The starting design was an antibody Fv, a pair of heavy and light variable domains, modelled against a collagen-like protein from Eubacteriales. The target sequence may represent only one domain of that protein.

Target: MALPKPLRKIEVYLYALATGEKGGLPKARTRVESYLKYLAENPPQGPAGPKGDAGKGVKSITLTTNETGAVTGGTVTYTDDSTSPITVTSSQG

Starting design: VH: EVQLVQSGAEVKKPGSSVKVSCKASGYSITKDELHWVRQAPGQSLEWIGYILPKYGVTDYNQKFKNRATLTVDNPTNTAYMELSSLRSEDTAFYYCVNNGYTSAYWGQGTLVTVSS VL: DIQLTQSPSTLSASVGDRVTITCRASESVFNIGINFLTWFQQKPGKAPKLLMYAADKLGSGVPSRFSGSGSGTEFTLTISSLQPDDFATYYCQQDLSNPWSFGQGTKVEVK

Here is the predicted structure of the unmutated complex.
């Protein structure tokens, strides 16, 4: 769902919380604003991803499969053409 | 070092518009509220309005509603204040002000003189 | 809108004097445990400079002879021993609510 762009101060806190946008929040001056600002800056359960790699996104993902179709590895190619290997580990006990 | 550097002094005729720039260095303009304040010569300060540069959200002193427009160009780290329908009583120093909780950095000021 | 009134409007003092400036707000500027009251110093031809924030907290690089006190609607700025660099105009300002408000200023001048 695409959220509308905020028009008011209070909407900025909510927009940041919902979208994960970081920084640029207004100064909090009320109790509600304080709680919202804290939550936007410290979401209770944010994804454990490396969102902080500035200017570098994923360009392509190439997966390697075996003859039965199971994924055995691969390569991530980033927008600056650097690469990282994809490592597959067995979780079979 | 945080700095706000404003455009130079302007002399304007009544009825025209002025656009004052405020370029930030030493920090990203998107970090904090950016306010605009004016001071008529020899007088106290008067709040014009503010912008949240990251989001483009603005609010204005009712006195300046429909005459003041606050904008930003985030790639150049620059904010703008435009005031239209100028009158002689708009003669003042115009300041941009970064407003964090523990900090308030002011631009050097831009004198706008409105005379016929 | 919150109005701020400073007293005195002008103050004559000598180097070494203790100087006290008062700011009164028409409504409380206290919320969320914070007094949204700032003190600025301004010299002729210059932009205002931050002295105190949150009523009683010293701005970065500001000499410790400056101190602030008060809460809610009444505030003071004190210069414990006036120095030559302190002859200037002082303003209080609230940013609890928009529009911002500024006091009319207190000019501290040579006696």
């Amino acid at each position: 769902m695409a959220l509308p762009k905020p028009l008011r101060k209070i909407e900025v806190y909510l927009y940041a919380l919902a979208t994960g946008e970081k920084g640029g929040l207004p100064k909090a001056r009320t109790r509600v604003e304080s709680y919202l600002k804290y939550l936007a800056e410290n979401p209770p359960q944010g994804p454990a991803g490396p969102k902080g790699d500035a200017g570098k996104g994923v360009k392509s993902i190439t997966l390697t499969t075996n003859e039965t179709g199971a994924v055995t590895g691969g390569t991530v190619t980033y927008t600056d053409d650097s690469t990282s290997p994809i490592t597959v580990t067995s979780s079979q006990g | 070092e945080v700095q706000l550097v404003q455009s130079g002094a302007e002399v304007k005729k009544p009825g025209s518009s002025v656009k004052v720039s405020c370029k930030a260095s030493g920090y990203s303009i998107t970090k904090d509220e950016l306010h605009w304040v004016r001071q008529a010569p020899g007088q106290s300060l008067e709040w014009i309005g503010y912008i949240l540069p990251k989001y483009g959200v603005t609010d204005y002193n009712q006195k300046f509603k429909n005459r003041a427009t606050l904008t930003v160009d985030n790639p150049t780290n620059t904010a703008y204040m435009e005031l239209s329908s100028l009158r002689s009583e708009d003669t003042a120093f115009y300041y941009c002000v970064n407003n964090g909780y523990t900090s308030a950095y002011w631009g050097q000021g831009t004198l706008v003189t409105v005379s016929s | 809108d919150i109005q701020l009134t400073q007293s005195p409007s002008t103050l004559s003092a000598s180097v070494g004097d203790r100087v006290t400036i008062t700011c009164r707000a028409s409504e409380s500027v206290f919320n969320i445990g914070i007094n949204f009251l700032t003190w600025f110093q301004q010299k002729p031809g210059k932009a205002p400079k931050l002295l105190m924030y949150a009523a009683d907290k010293l701005g970065s690089g500001v000499p410790s002879r400056f101190s602030g006190s008060g809460s809610g609607t009444e505030f003071t700025l004190t210069i414990s021993s006036l120095q030559p660099d302190d002859f200037a105009t002082y303003y209080c300002q609230q940013d609890l609510s928009n529009p911002w408000s500024f006091g009319q200023g207190t000019k501290v001048e040579v006696k």

Residues are numbered sequentially along each chain, not by an antibody scheme. Binder residues are labelled heavy or light. All structures and binding effects described here were computed, and would need confirming by experiment.

The Fv sat mainly on the target loop running from Glu21 to Thr30. In CDR-H2, heavy Leu52, Tyr55 and Val57 lay against a patch that included target Pro6, Val12, Tyr15 and Pro26, while heavy Lys54 paired with target Glu21. Further along the loop, heavy Glu33 formed a salt bridge with target Arg29, and light Asp95 with both Lys27 and Arg29. Heavy Tyr101 and light Asn31, Ile32 and Phe36 also met this basic stretch.

Each variant was compared with the parent sequence, meaning the best design up to that point.

## Light Ile34Asn

The light Ile34Asn variant was built from the starting design and was predicted to be neither stronger nor weaker as a binder. This CDR-L1 position made no steady contact with the target as either residue, which probably explains why trading a hydrophobic side chain for a polar one mattered little. The edit was not kept.

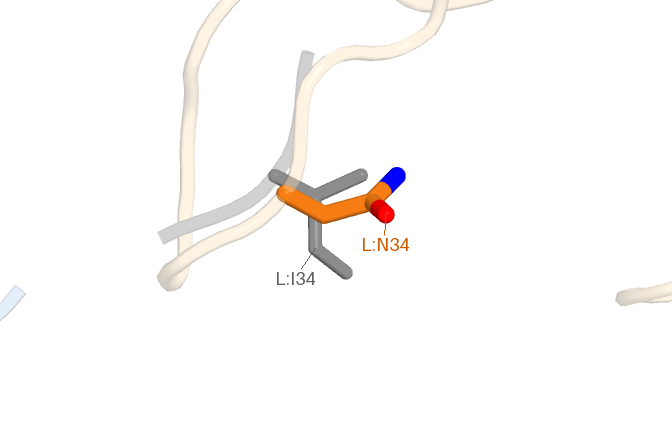
Light Ile34Asn, with no target residue near enough to draw; in the close-ups, old side chains are gray, new ones orange and target residues blue. In every panel, a dashed line is a polar contact in that particular model; only those that persist from model to model count as bonds in the text.

## Heavy Tyr55Val

Bearing heavy Tyr55Val, the Fv was predicted to bind far less strongly. The tyrosine had rested against target Pro6, Val12, Tyr15 and Gly24 and hydrogen-bonded to the Gly23 backbone. The variant could not be placed reliably on the target, so its contacts were unknown. Valine, short and without a hydroxyl, presumably could not cover the surface spanned by the ring. Tyrosine stayed.

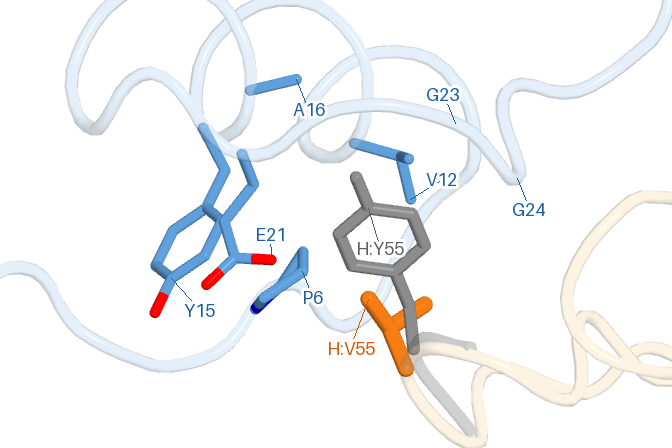
Heavy Tyr55Val laid onto the parent's pose, with target Pro6, Val12, Tyr15, Ala16, Glu21, Gly23 and Gly24.

## Light Asn31Thr

For light Asn31Thr, the computed result was much weaker binding. The asparagine in CDR-L1 had hydrogen-bonded to the backbone of target Arg29, and the variant yielded no trustworthy pose. Threonine is also polar, but its hydroxyl lies closer to the main chain than the asparagine amide and may have fallen short. The edit was discarded.

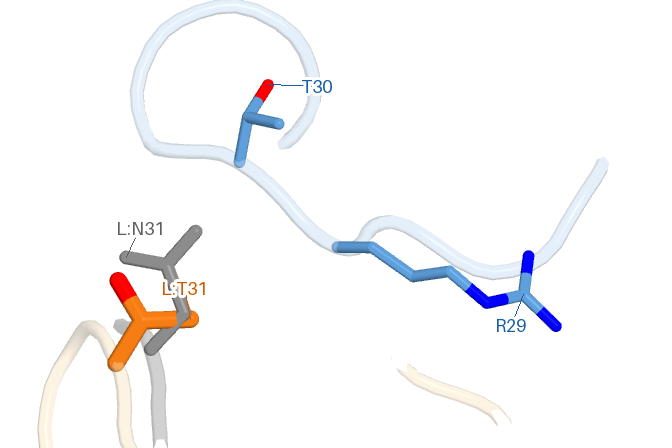
Light Asn31Thr laid onto the parent's pose, beside target Arg29 and Thr30.

## Heavy Pro53Thr

The heavy Pro53Thr variant was expected to bind about as well as the parent sequence. Although its CDR-H2 neighbours touched the target, neither proline nor threonine did so consistently. The loop apparently tolerated losing proline's backbone restraint, but gained nothing from it, and proline remained.

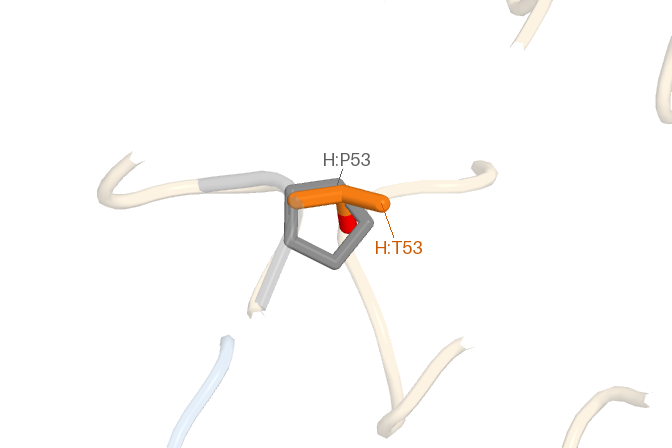
Heavy Pro53Thr, with the parent laid onto the variant's pose and no target residue near enough to draw.

## Heavy Leu52Val

With heavy Leu52Val, the Fv bound more strongly in the prediction. Leucine had touched target Val12 and Pro26, whereas the shorter valine touched only Pro26. Heavy Glu33 gained packing against target Lys27, but heavy Lys54 lost its salt bridge to Glu21, and heavy Tyr55 its hydrogen bond to Gly23.

These contacts did not readily explain the improvement, although a smaller side chain may have let the target loop settle differently. The variant became the parent sequence.

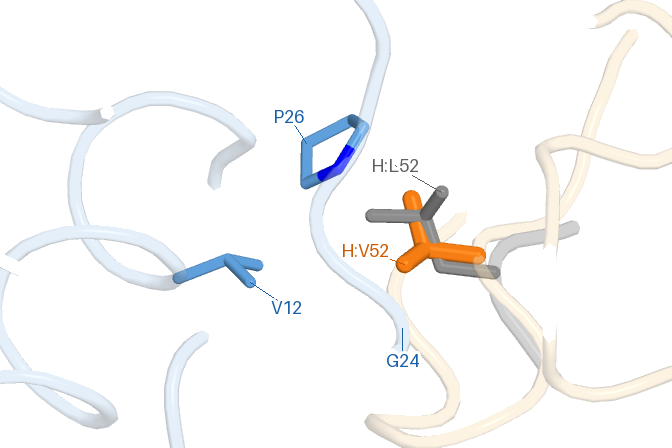
Heavy Leu52Val with target Val12, Gly24 and Pro26.

## Heavy Thr30Val

Computed binding for heavy Thr30Val was essentially unaltered. Both residues merely grazed target Gly24 from CDR-H1. They are similar in shape, and the hydroxyl that distinguishes threonine seemed to contribute little here. The edit was not carried forward.

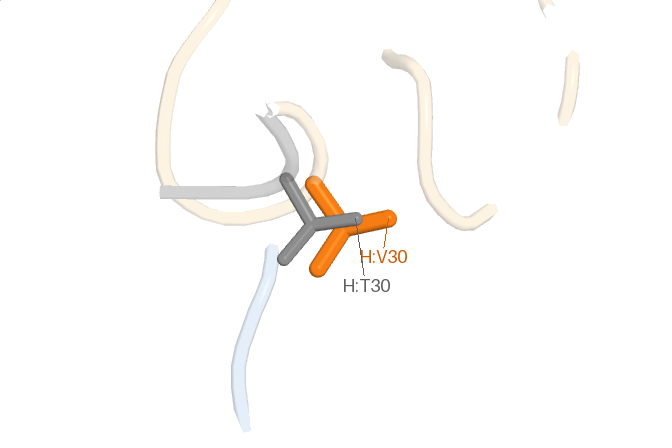
Heavy Thr30Val, with the parent laid onto the variant's pose and no target residue near enough to draw.

## Heavy Tyr101Asp

The heavy Tyr101Asp variant was the stronger predicted binder when set against the parent sequence. In that parent, the CDR-H3 tyrosine lay against target Lys27 and hydrogen-bonded to Lys37 and the Ala28 backbone. Aspartate replaced these contacts with a salt bridge to Lys37, on a target helix. Elsewhere, heavy Tyr55 lost contact with target Leu25.

On so basic a surface, a complementary charge was plausibly worth more than the ring's packing. The edit joined heavy Leu52Val in the new parent sequence.

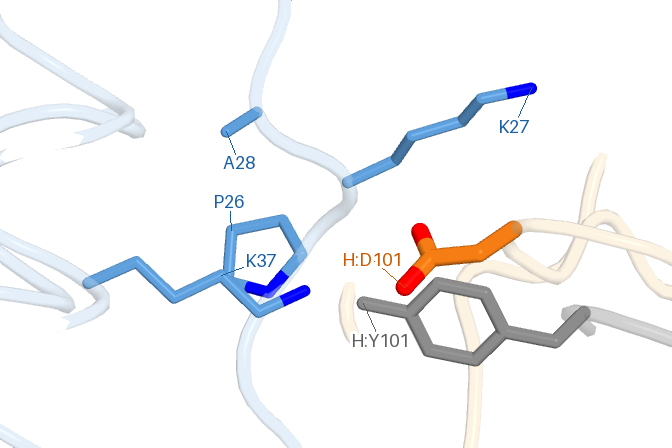
Heavy Tyr101Asp with target Pro26, Lys27, Ala28 and Lys37.

## Light Leu96Tyr

Carrying light Leu96Tyr, the Fv was modelled as binding with about the same strength. Leucine in CDR-L3 had only brushed target Arg29, while tyrosine packed against it, and heavy Gly100 gained a backbone hydrogen bond to target Lys27. Aromatic rings often pair well with arginine, but the added contact brought no evident benefit. Leucine was retained.

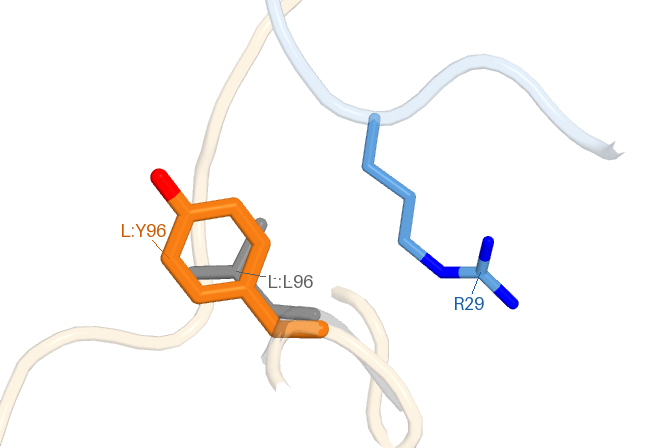
Light Leu96Tyr beside target Arg29.

## Light Asn35Pro

The calculation for light Asn35Pro gave binding on a par with the parent sequence. Neither residue engaged the target steadily. Proline restricts the backbone and removes its amide hydrogen, yet CDR-L1 appeared to accommodate it. The edit was set aside.

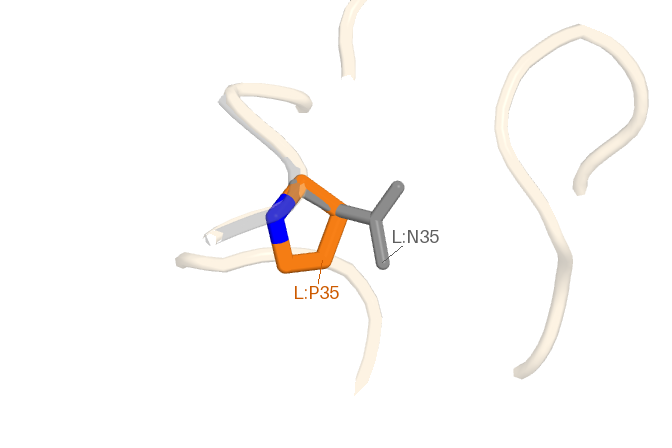
Light Asn35Pro, with no target residue near enough to draw.

## Heavy Tyr50Phe

The heavy Tyr50Phe variant was predicted to be a weaker binder than the parent sequence. The CDR-H2 tyrosine had made glancing contact with target Lys9, and phenylalanine made no steady contact. The missing hydroxyl may have offered a polar partner to the lysine or supported the binder's own structure, but so faint a contact could not settle the cause. Tyrosine stayed.

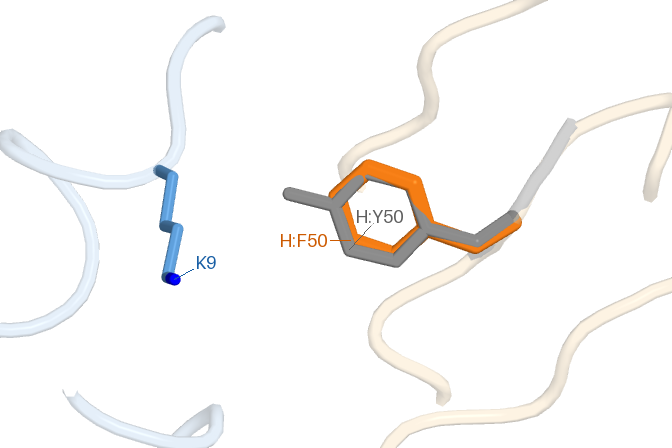
Heavy Tyr50Phe near target Lys9.

## Heavy Glu33Asp

With heavy Glu33Asp in CDR-H1, the Fv was expected to bind less strongly. Aspartate preserved the contact with target Pro26 and the hydrogen bond to the Lys27 backbone, but lost the packing against Lys27 and the salt bridge to Arg29. Light Asp95 also lost its bridge to Arg29, although light Asn98 gained a hydrogen bond to that residue.

Since the charge was unchanged, reach was the likely problem: shortening the acid by one methylene seemed to unsettle the network around the arginine. Glutamate was kept.

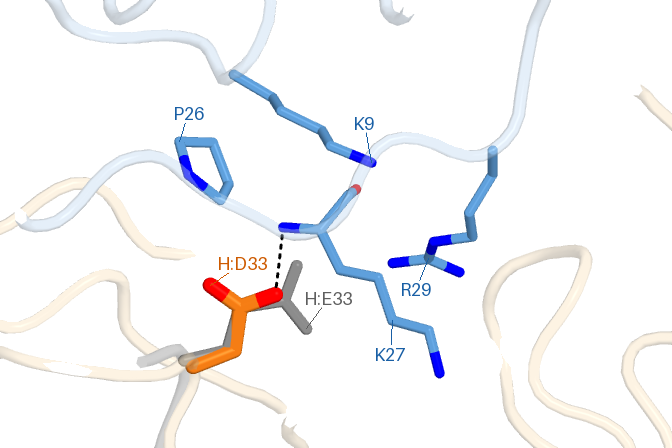
Heavy Glu33Asp with target Lys9, Pro26, Lys27 and Arg29.

## Light Asn31Thr in the Val52/Asp101 background

Computed binding for light Asn31Thr, now made alongside heavy Val52 and Asp101, was far weaker than for the parent sequence. This time a pose was available, and threonine only skimmed target Arg29, without asparagine's hydrogen bond to its backbone. Heavy Tyr55 regained contact with target Leu25, evidently too little to compensate. A large predicted loss in both backgrounds suggested that the amide's reach and geometry mattered. Asparagine remained.

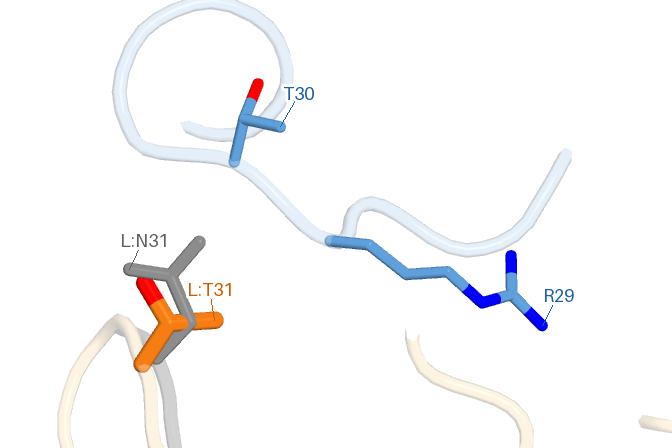
Light Asn31Thr with target Arg29 and Thr30.

## Light Ile34Gln

The light Ile34Gln variant was neither stronger nor weaker in predicted binding. Like isoleucine, and asparagine earlier, glutamine found no lasting partner on the target, so a longer amide offered no apparent advantage. The parent sequence stood.

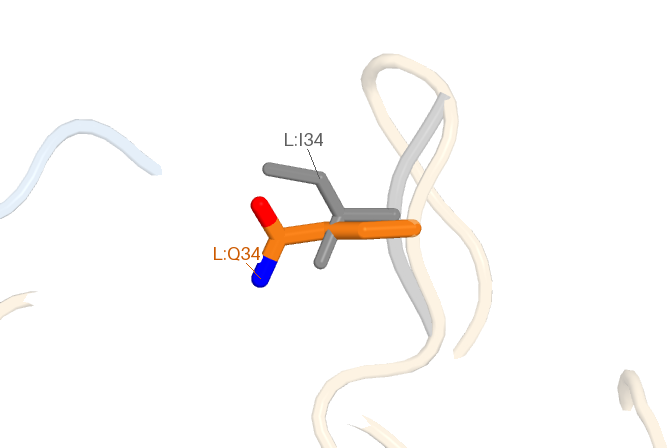
Light Ile34Gln, with no target residue near enough to draw.

## Light Asp95Asn

Bearing light Asp95Asn, the Fv was computed to bind less strongly. This CDR-L3 position kept its backbone hydrogen bond to target Arg29 but lost the salt bridges to Lys27 and Arg29. Heavy Glu33 also lost its Arg29 bridge and Pro26 contact, and light Phe36 came away from Lys27. A new bridge from heavy Asp32 to Lys27 did not make up the difference.

Asparagine is nearly the same size as aspartate, which pointed to the missing charge as the cause. The edit was dropped.

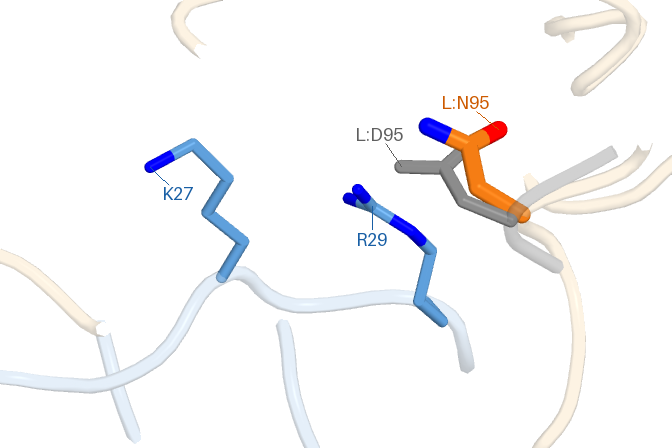
Light Asp95Asn with target Lys27 and Arg29.

## Light Asp95Glu

For light Asp95Glu, predicted binding was about unchanged. Glutamate maintained the salt bridges to target Lys27 and Arg29 and the backbone hydrogen bond to Arg29, and also packed against Lys27. Heavy Gly100 and Asp101 gained backbone hydrogen bonds to Lys27, while light Phe36 lost contact with it. Unlike heavy position 33, this site seemed to accept an acid of either length. Aspartate was retained.

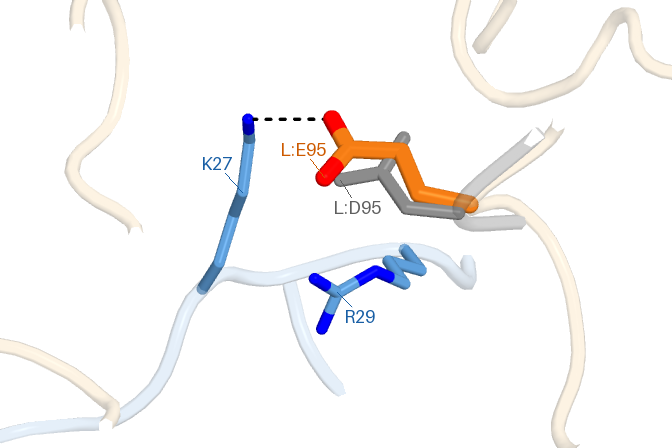
Light Asp95Glu with target Lys27 and Arg29.

## The final design

The best design overall carried heavy Leu52Val and heavy Tyr101Asp. It was predicted to bind far more strongly than the starting design, with moderate confidence in the modelled interface.

Final design: VH: EVQLVQSGAEVKKPGSSVKVSCKASGYSITKDELHWVRQAPGQSLEWIGYIVPKYGVTDYNQKFKNRATLTVDNPTNTAYMELSSLRSEDTAFYYCVNNGDTSAYWGQGTLVTVSS VL: DIQLTQSPSTLSASVGDRVTITCRASESVFNIGINFLTWFQQKPGKAPKLLMYAADKLGSGVPSRFSGSGSGTEFTLTISSLQPDDFATYYCQQDLSNPWSFGQGTKVEVK

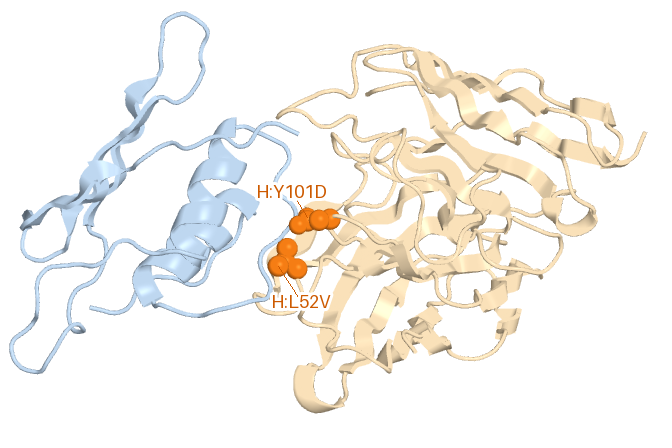
The final complex, with the target in pale blue, the binder in pale orange and the side chains that differ from the start as orange spheres.

## What the target wants from a binder

The predictions favored well-placed acids facing the target's basic residues: glutamate at heavy 33 for Arg29, aspartate or glutamate at light 95 for Lys27 and Arg29, and aspartate at heavy 101 for Lys37. They also favored asparagine at light 31 to meet the Arg29 backbone.

On the more hydrophobic side, they favored tyrosine at heavy 55 against target Pro6, Val12 and Tyr15, a compact valine at heavy 52 beside Pro26, and tyrosine over phenylalanine at heavy 50. Heavy Lys54 and Val57 and light Ile32 and Phe36 also lined the interface, but their preferences went untested.

Edits at heavy 30 and 53 and light 34, 35 and 96 made little predicted difference. The changes to avoid, on these predictions, were shortening heavy Glu33, neutralizing light Asp95, removing the hydroxyl of heavy Tyr50 and, above all, putting valine in place of heavy Tyr55 or threonine in place of light Asn31.